A nanobody against a STAS-domain protein

A site made of an exposed strand, a loop and a short helix poses a mixed chemical problem. Polar groups that give up water need new hydrogen-bond partners, while the nonpolar side chains between them need a complementary shape. The target here is a putative NTP-binding protein from Gammaproteobacteria that contains a STAS domain, and the binder is a nanobody. All complexes described are computer models, and the binding outcomes drawn from them are predictions rather than measurements.

Target sequence: MSGLNIIDKGAGHYLVEGDLTFATIDKQTVKSLSFLTAYKEITLDLGQVRNTDSAGLALMIEWIKYCRAKRTLLRFSNVPKQLLSMARLSGFDQDAHFAVHLG

Starting nanobody: QVQLQESGGGLVQAGGSLRLSCAASGSTSDIAVMGWYRQAPGKQRELVAHSIPPGINLYADSVKGRFTISRDNAKNTVYLQMNSLKPEDTAVYYCNAIRLGRGGGEYDYWGQGTQVTVSS

Residues are numbered sequentially along each chain, not by an antibody scheme. At the start, the binder's CDR2 pairs backbone to backbone with the target strand from Leu4 to Asp8. The binder's framework residues Asp61 and Lys64 form salt bridges with target Lys9 and Glu17, respectively. Each variant is made from the incumbent, the best design so far, and compared with it.

Asn57→Arg, in CDR2, is superior by the score and becomes the incumbent. Either residue hydrogen bonds through its backbone to target Leu4 and Ile6, and binder Tyr59 loses its packing against target Asn5. The contacts do not explain the gain.

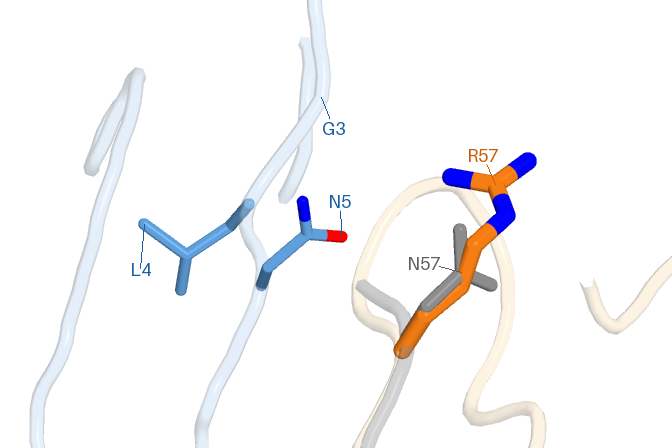
Asn57→Arg beside target Gly3, Leu4 and Asn5, with the old side chain in gray, the new one in orange and target residues in blue. These views use one predicted model apiece and draw its polar contacts as dashes; some don't hold up in repeat predictions, and the text doesn't count them.

Ile98→Asn, in CDR3, is predicted to be neutral and is not kept. Isoleucine only grazes target Ser34, and asparagine finds no lasting partner, so there appears to be little to lose in the exchange.

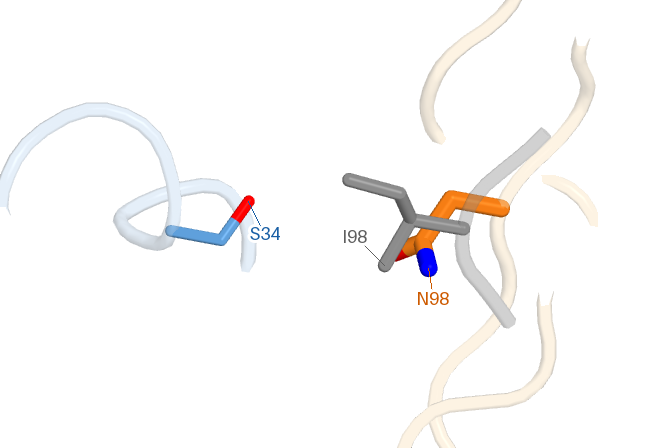
Ile98→Asn near target Ser34.

The CDR2 mutation Leu58→Ile is predicted to be beneficial and is carried forward. Leucine rests against target Ile6, Tyr14 and Phe35, a hydrophobic patch where strands and helix meet. Isoleucine keeps Ile6 and Phe35 but lets go of Tyr14. The advantage may lie in a better fit, or in the preference of β-branched residues for an extended backbone.

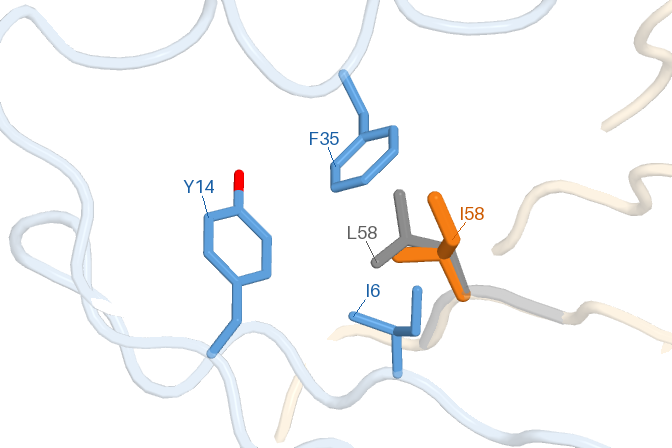
Leu58→Ile with target Ile6, Tyr14 and Phe35.

At the same position, Ile58→Arg is far inferior by the score. The packing on target Ile6 and Phe35 gives way to a complex that cannot be modeled with confidence. A long, charged side chain is probably costly to bury against this nonpolar surface.

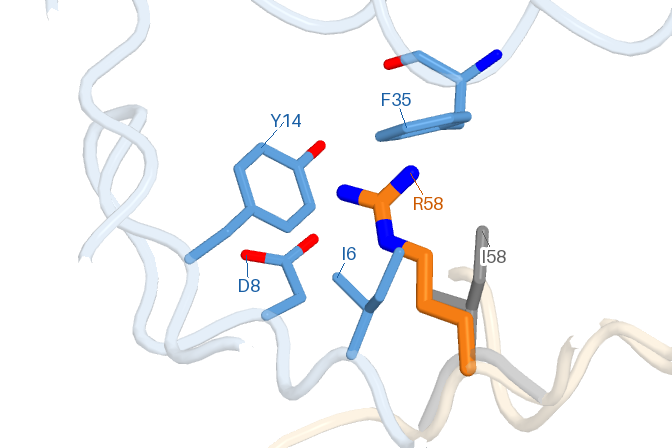
Ile58→Arg laid onto the earlier pose, with target Ile6, Asp8, Tyr14 and Phe35.

Pro54→Tyr, near the tip of CDR2, is predicted to be strongly deleterious. Proline nestles against the target loop at Thr24, Ile25 and Asp26, whereas the tyrosine variant has no reliable pose. The aromatic ring may be too large, and proline's restraint on the backbone is also lost.

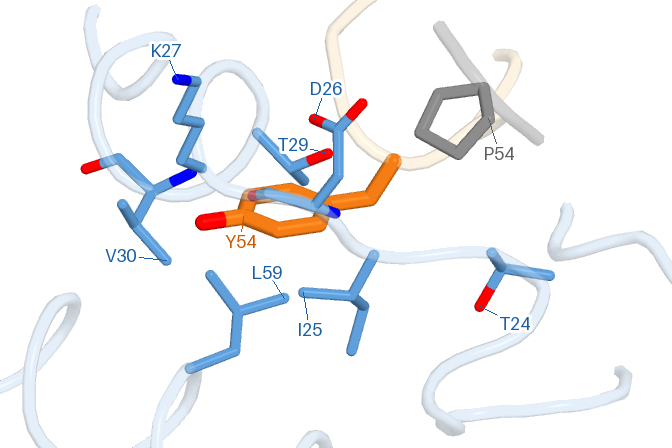
Pro54→Tyr laid onto the earlier pose, with target residues including Thr24, Ile25, Asp26 and Thr29.

With Pro54→Lys, the variant is far inferior by the score. Lysine still touches target Asp26 but abandons Thr24 and Ile25. Despite their opposite charges, lysine and aspartate form no salt bridge, and the flexible chain seems a poor substitute for a compact ring.

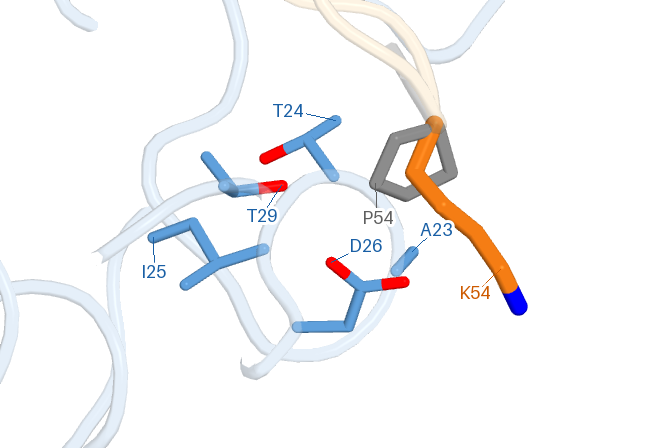
Pro54→Lys against the target loop from Ala23 to Asp26 and against Thr29.

Tyr59→Ser, in the paired stretch of CDR2, is predicted to be deleterious. The backbone hydrogen bonds to target Ile6 and Asp8 survive, but the ring's packing on target Ile7 disappears, as does a contact with Asn5 that comes and goes between models. Serine may offer too little surface, or too little preference for a strand, to compensate.

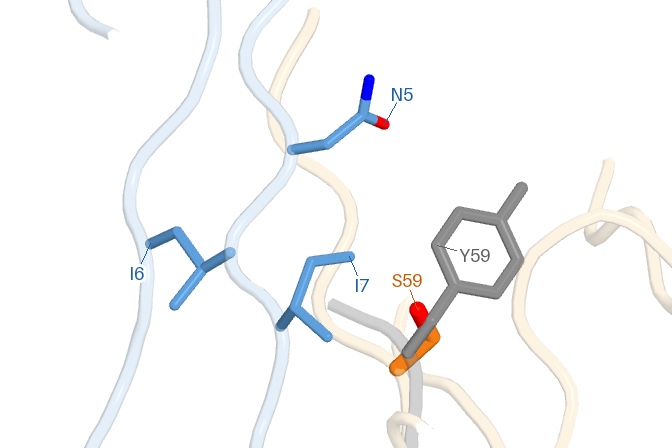
Tyr59→Ser beside target Asn5, Ile6 and Ile7.

For Pro54→Ser, the prediction is strongly deleterious. No trustworthy pose replaces proline's fit against target Thr24, Ile25 and Asp26. Because serine is small, crowding cannot account for all the losses at this position. The shape and rigidity of proline are the likelier common requirement.

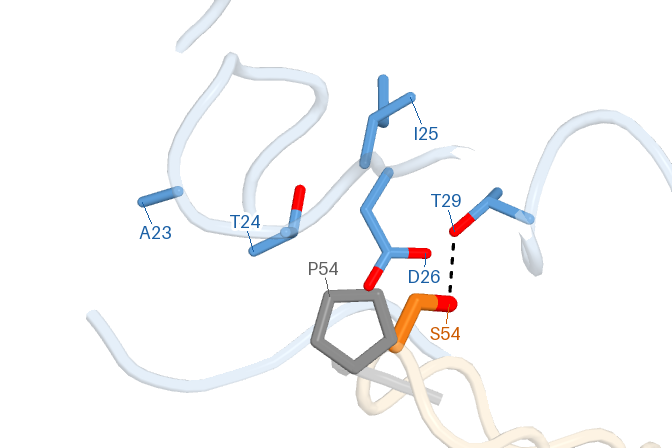
Pro54→Ser with target Ala23, Thr24, Ile25, Asp26 and Thr29.

Tyr59→Thr, combined with Ile98→Asn and Asp108→Pro in CDR3, is superior by the score, and all three mutations enter the incumbent. Threonine gives up the tyrosine's packing but preserves the backbone bonds to target Ile6 and Asp8. Asn98 now hydrogen bonds to target Ser34, while position 108 has no persistent contact before or after. Elsewhere, binder Pro53 and Leu100 gain packing on target Gln28, and binder Arg57 gains a hydrogen bond to target Asn5.

Threonine's β-branch may support the strand better than serine does, and proline may stiffen CDR3. No single mutation can be credited, however, and Ile98→Asn is neutral when tried alone.

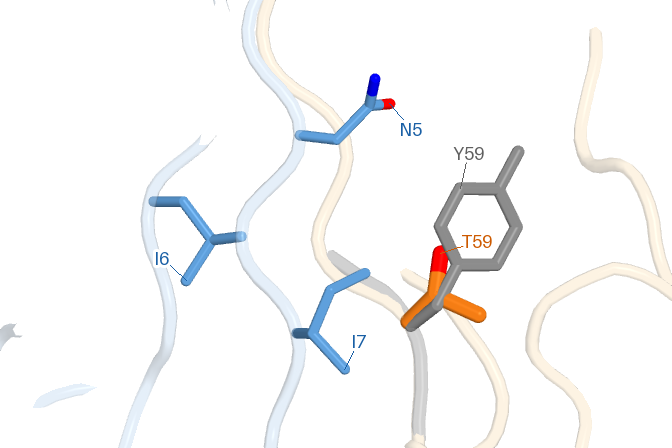
Tyr59→Thr beside target Asn5, Ile6 and Ile7.

Ile58→Gly is predicted to be strongly deleterious. The side chain that covers target Ile6 and Phe35 is gone, and the binder's placement becomes uncertain. Taken with the arginine result, this suggests that the patch needs to be filled with hydrocarbon, although glycine may also loosen the strand.

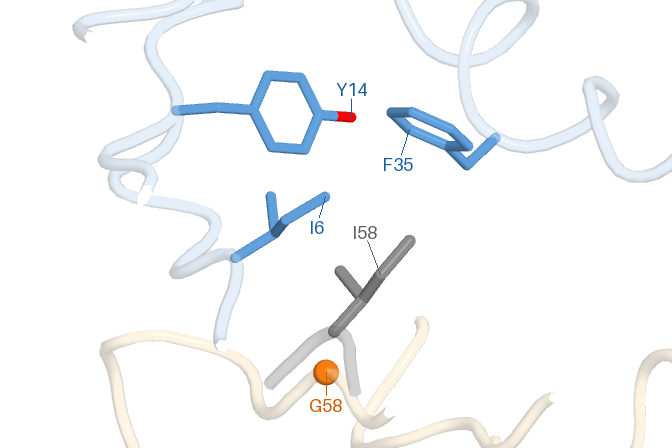
Ile58→Gly laid onto the earlier pose, with target Ile6, Tyr14 and Phe35.

Gly55→Met, in CDR2, is level with the incumbent by the score and is not adopted. Glycine makes backbone hydrogen bonds with target Leu4 and Thr24. Methionine retains the bond to Leu4 and trades the one to Thr24 for packing on target Ser2, Gly3 and Thr24. There is evidently room for a side chain, and the gain and loss may cancel.

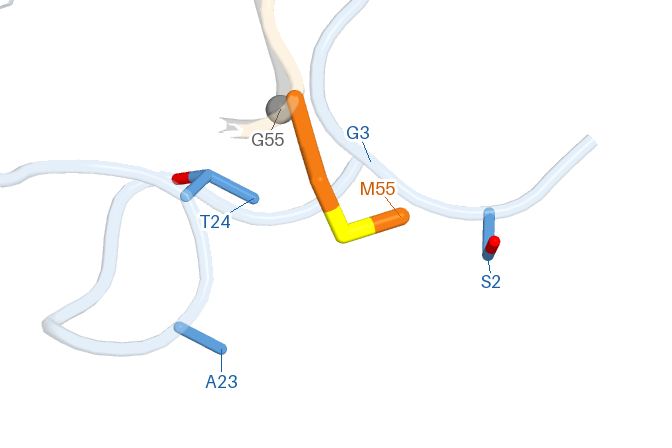
Gly55→Met with target Ser2, Gly3, Ala23 and Thr24.

The variant carrying Ile52→Trp in CDR2 is far inferior by the score. Isoleucine lies against Thr29 of the target helix, but with tryptophan no dependable complex emerges. The broad, rigid indole probably cannot fit between CDR2 and the helix.

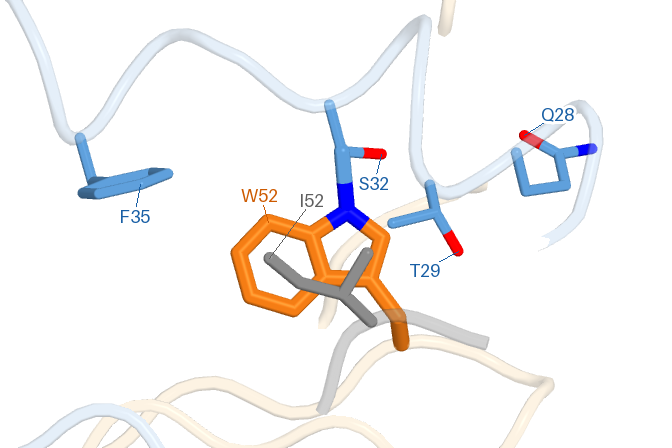
Ile52→Trp with target Gln28, Thr29, Ser32 and Phe35.

Arg57→Leu is predicted to be neutral, so arginine stays. The hydrogen bond to target Asn5 is lost, while the backbone pairing with target Leu4 and Ile6 remains. Neither that bond nor the positive charge seems essential. Asparagine's lower standing earlier could reflect its weaker strand propensity compared with arginine and leucine.

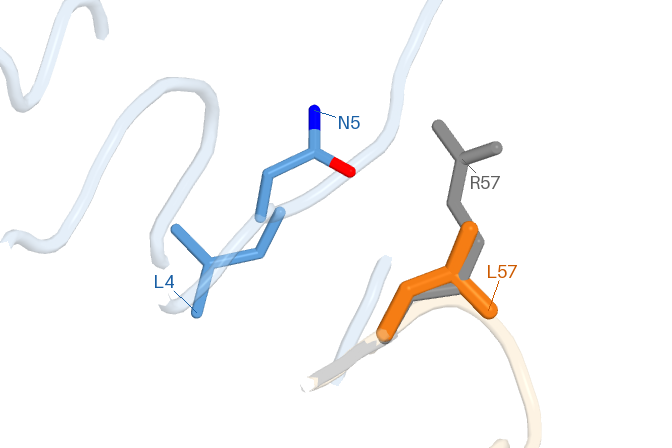
Arg57→Leu beside target Leu4 and Asn5.

Pro53→Tyr in CDR2, together with Asn98→Asp and Leu100→Gly in CDR3, is predicted to be strongly deleterious. Position 53 loses its packing on target Gln28, and its backbone hydrogen bond moves from target Thr29 to Ser32. Asp98 does not keep the bond to target Ser34, and Gly100 loses leucine's hold on target Gln28 and Lys31.

The whole pose shifts. Binder Ile52 slides from target Thr29 to Ser32, binder Pro54 leaves target Thr24 and picks up Gln28, and binder Ala32, in CDR1, parts from Gln28. The fit along the helix appears disrupted, but the mutations' separate shares are unknown.

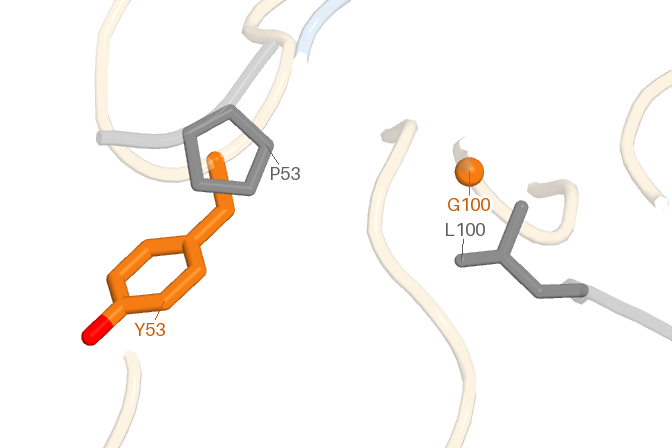
Pro53→Tyr and Leu100→Gly, with the old binder laid onto the new pose and no target residue near enough to be drawn.

The CDR2 combination of Pro54→Thr, Ile56→Phe and Thr59→Gln is far inferior by the score and yields no credible pose. In the incumbent, Pro54 meets the target loop, Ile56 sits among target Leu4, Ile6, Thr24 and Thr29, and Thr59 pairs with the target strand. Phenylalanine may overfill its niche, but losing Pro54 could be enough, given the other replacements there.

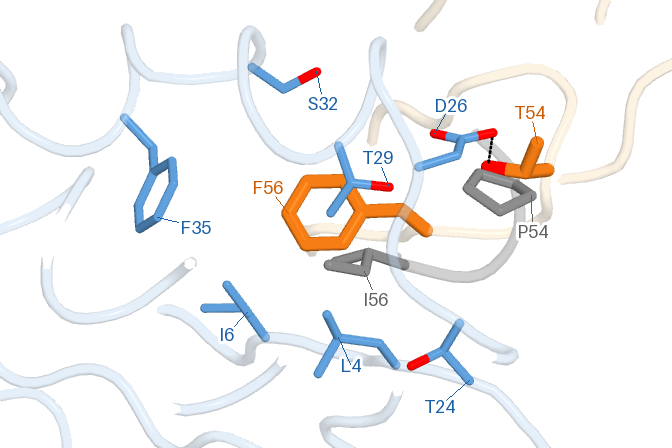
Ile56→Phe and Pro54→Thr, with target residues including Leu4, Ile6, Thr24, Asp26 and Thr29.

Arg57→Pro is predicted to be strongly deleterious. Where arginine bonds to target Leu4, Asn5 and Ile6, the proline variant cannot be placed reliably. Asparagine, arginine and leucine all supply a backbone NH for strand pairing. Proline has none and restricts the backbone, which plausibly breaks the pairing.

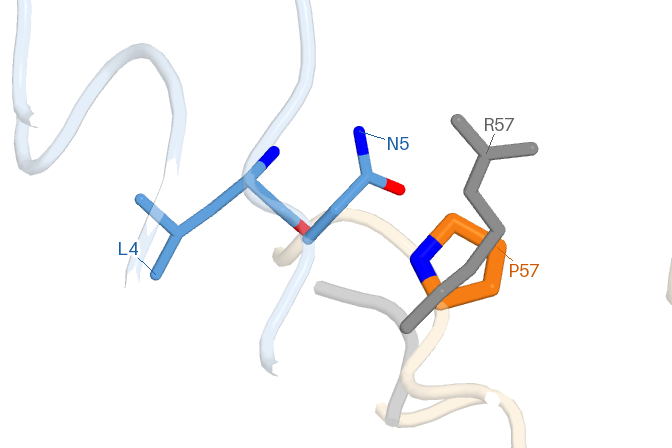
Arg57→Pro laid onto the earlier pose, beside target Leu4 and Asn5.

Ile52→Leu, Gly55→Ser and Leu100→Met together are far inferior by the score. Leu52 packs on target Ser32 and Phe35 instead of Thr29. Ser55 keeps the backbone bond to target Leu4 but not to Thr24, and Met100 keeps target Lys31 but not Gln28. Binder Val33 gains contact with target Ser32, while binder Ala32 leaves target Gln28, and binder Glu106 loses its packing on target Ser32 and its bond to the backbone of target Leu33. Modest substitutions thus seem to unsettle the helix contacts, though none is tested in isolation.

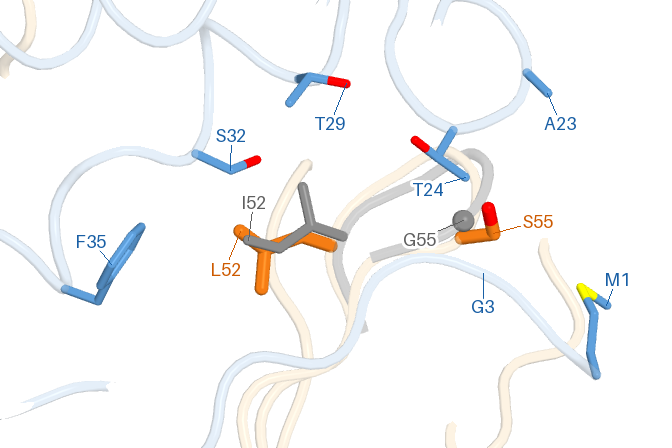
Gly55→Ser and Ile52→Leu, with target residues including Gly3, Thr24, Thr29, Ser32 and Phe35.

The best design overall carries Asn57→Arg, Leu58→Ile, Tyr59→Thr, Ile98→Asn and Asp108→Pro. It is far superior to the starting nanobody by the score, and its interface is modeled with confidence.

Final nanobody: QVQLQESGGGLVQAGGSLRLSCAASGSTSDIAVMGWYRQAPGKQRELVAHSIPPGIRITADSVKGRFTISRDNAKNTVYLQMNSLKPEDTAVYYCNANRLGRGGGEYPYWGQGTQVTVSS

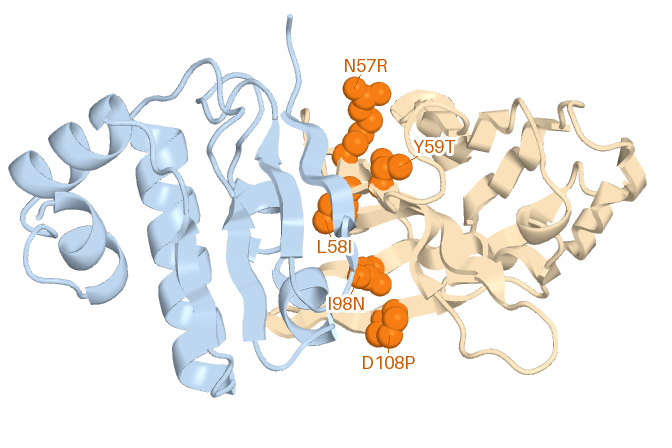
The final complex, with the target in pale blue, the binder in pale orange and side chains that differ from the start as orange spheres.

For this target, the predictions favor an unbroken backbone pairing of binder positions 55, 57, 59 and 61 with the target strand from Leu4 to Asp8. Position 57 accepts arginine or leucine, position 55 glycine or methionine, and threonine serves at 59 alongside the CDR3 mutations. The clearest side-chain preferences are for proline at 54, against the target loop, and for an aliphatic residue at 58, preferably isoleucine, over target Ile6 and Phe35.

The favored design also keeps Ile56 between strand and loop, and sets Ile52, Pro53, Asn98, Leu100 and Glu106 along the target's Gln28 to Ser34 stretch. The salt bridges from binder Asp61 and Lys64 remain, though their value is untested. The predictions argue against replacing Pro54, and against tryptophan at 52, proline at 57, arginine or glycine at 58, serine at 59, and combinations that pull the binder away from target Gln28 and Thr29.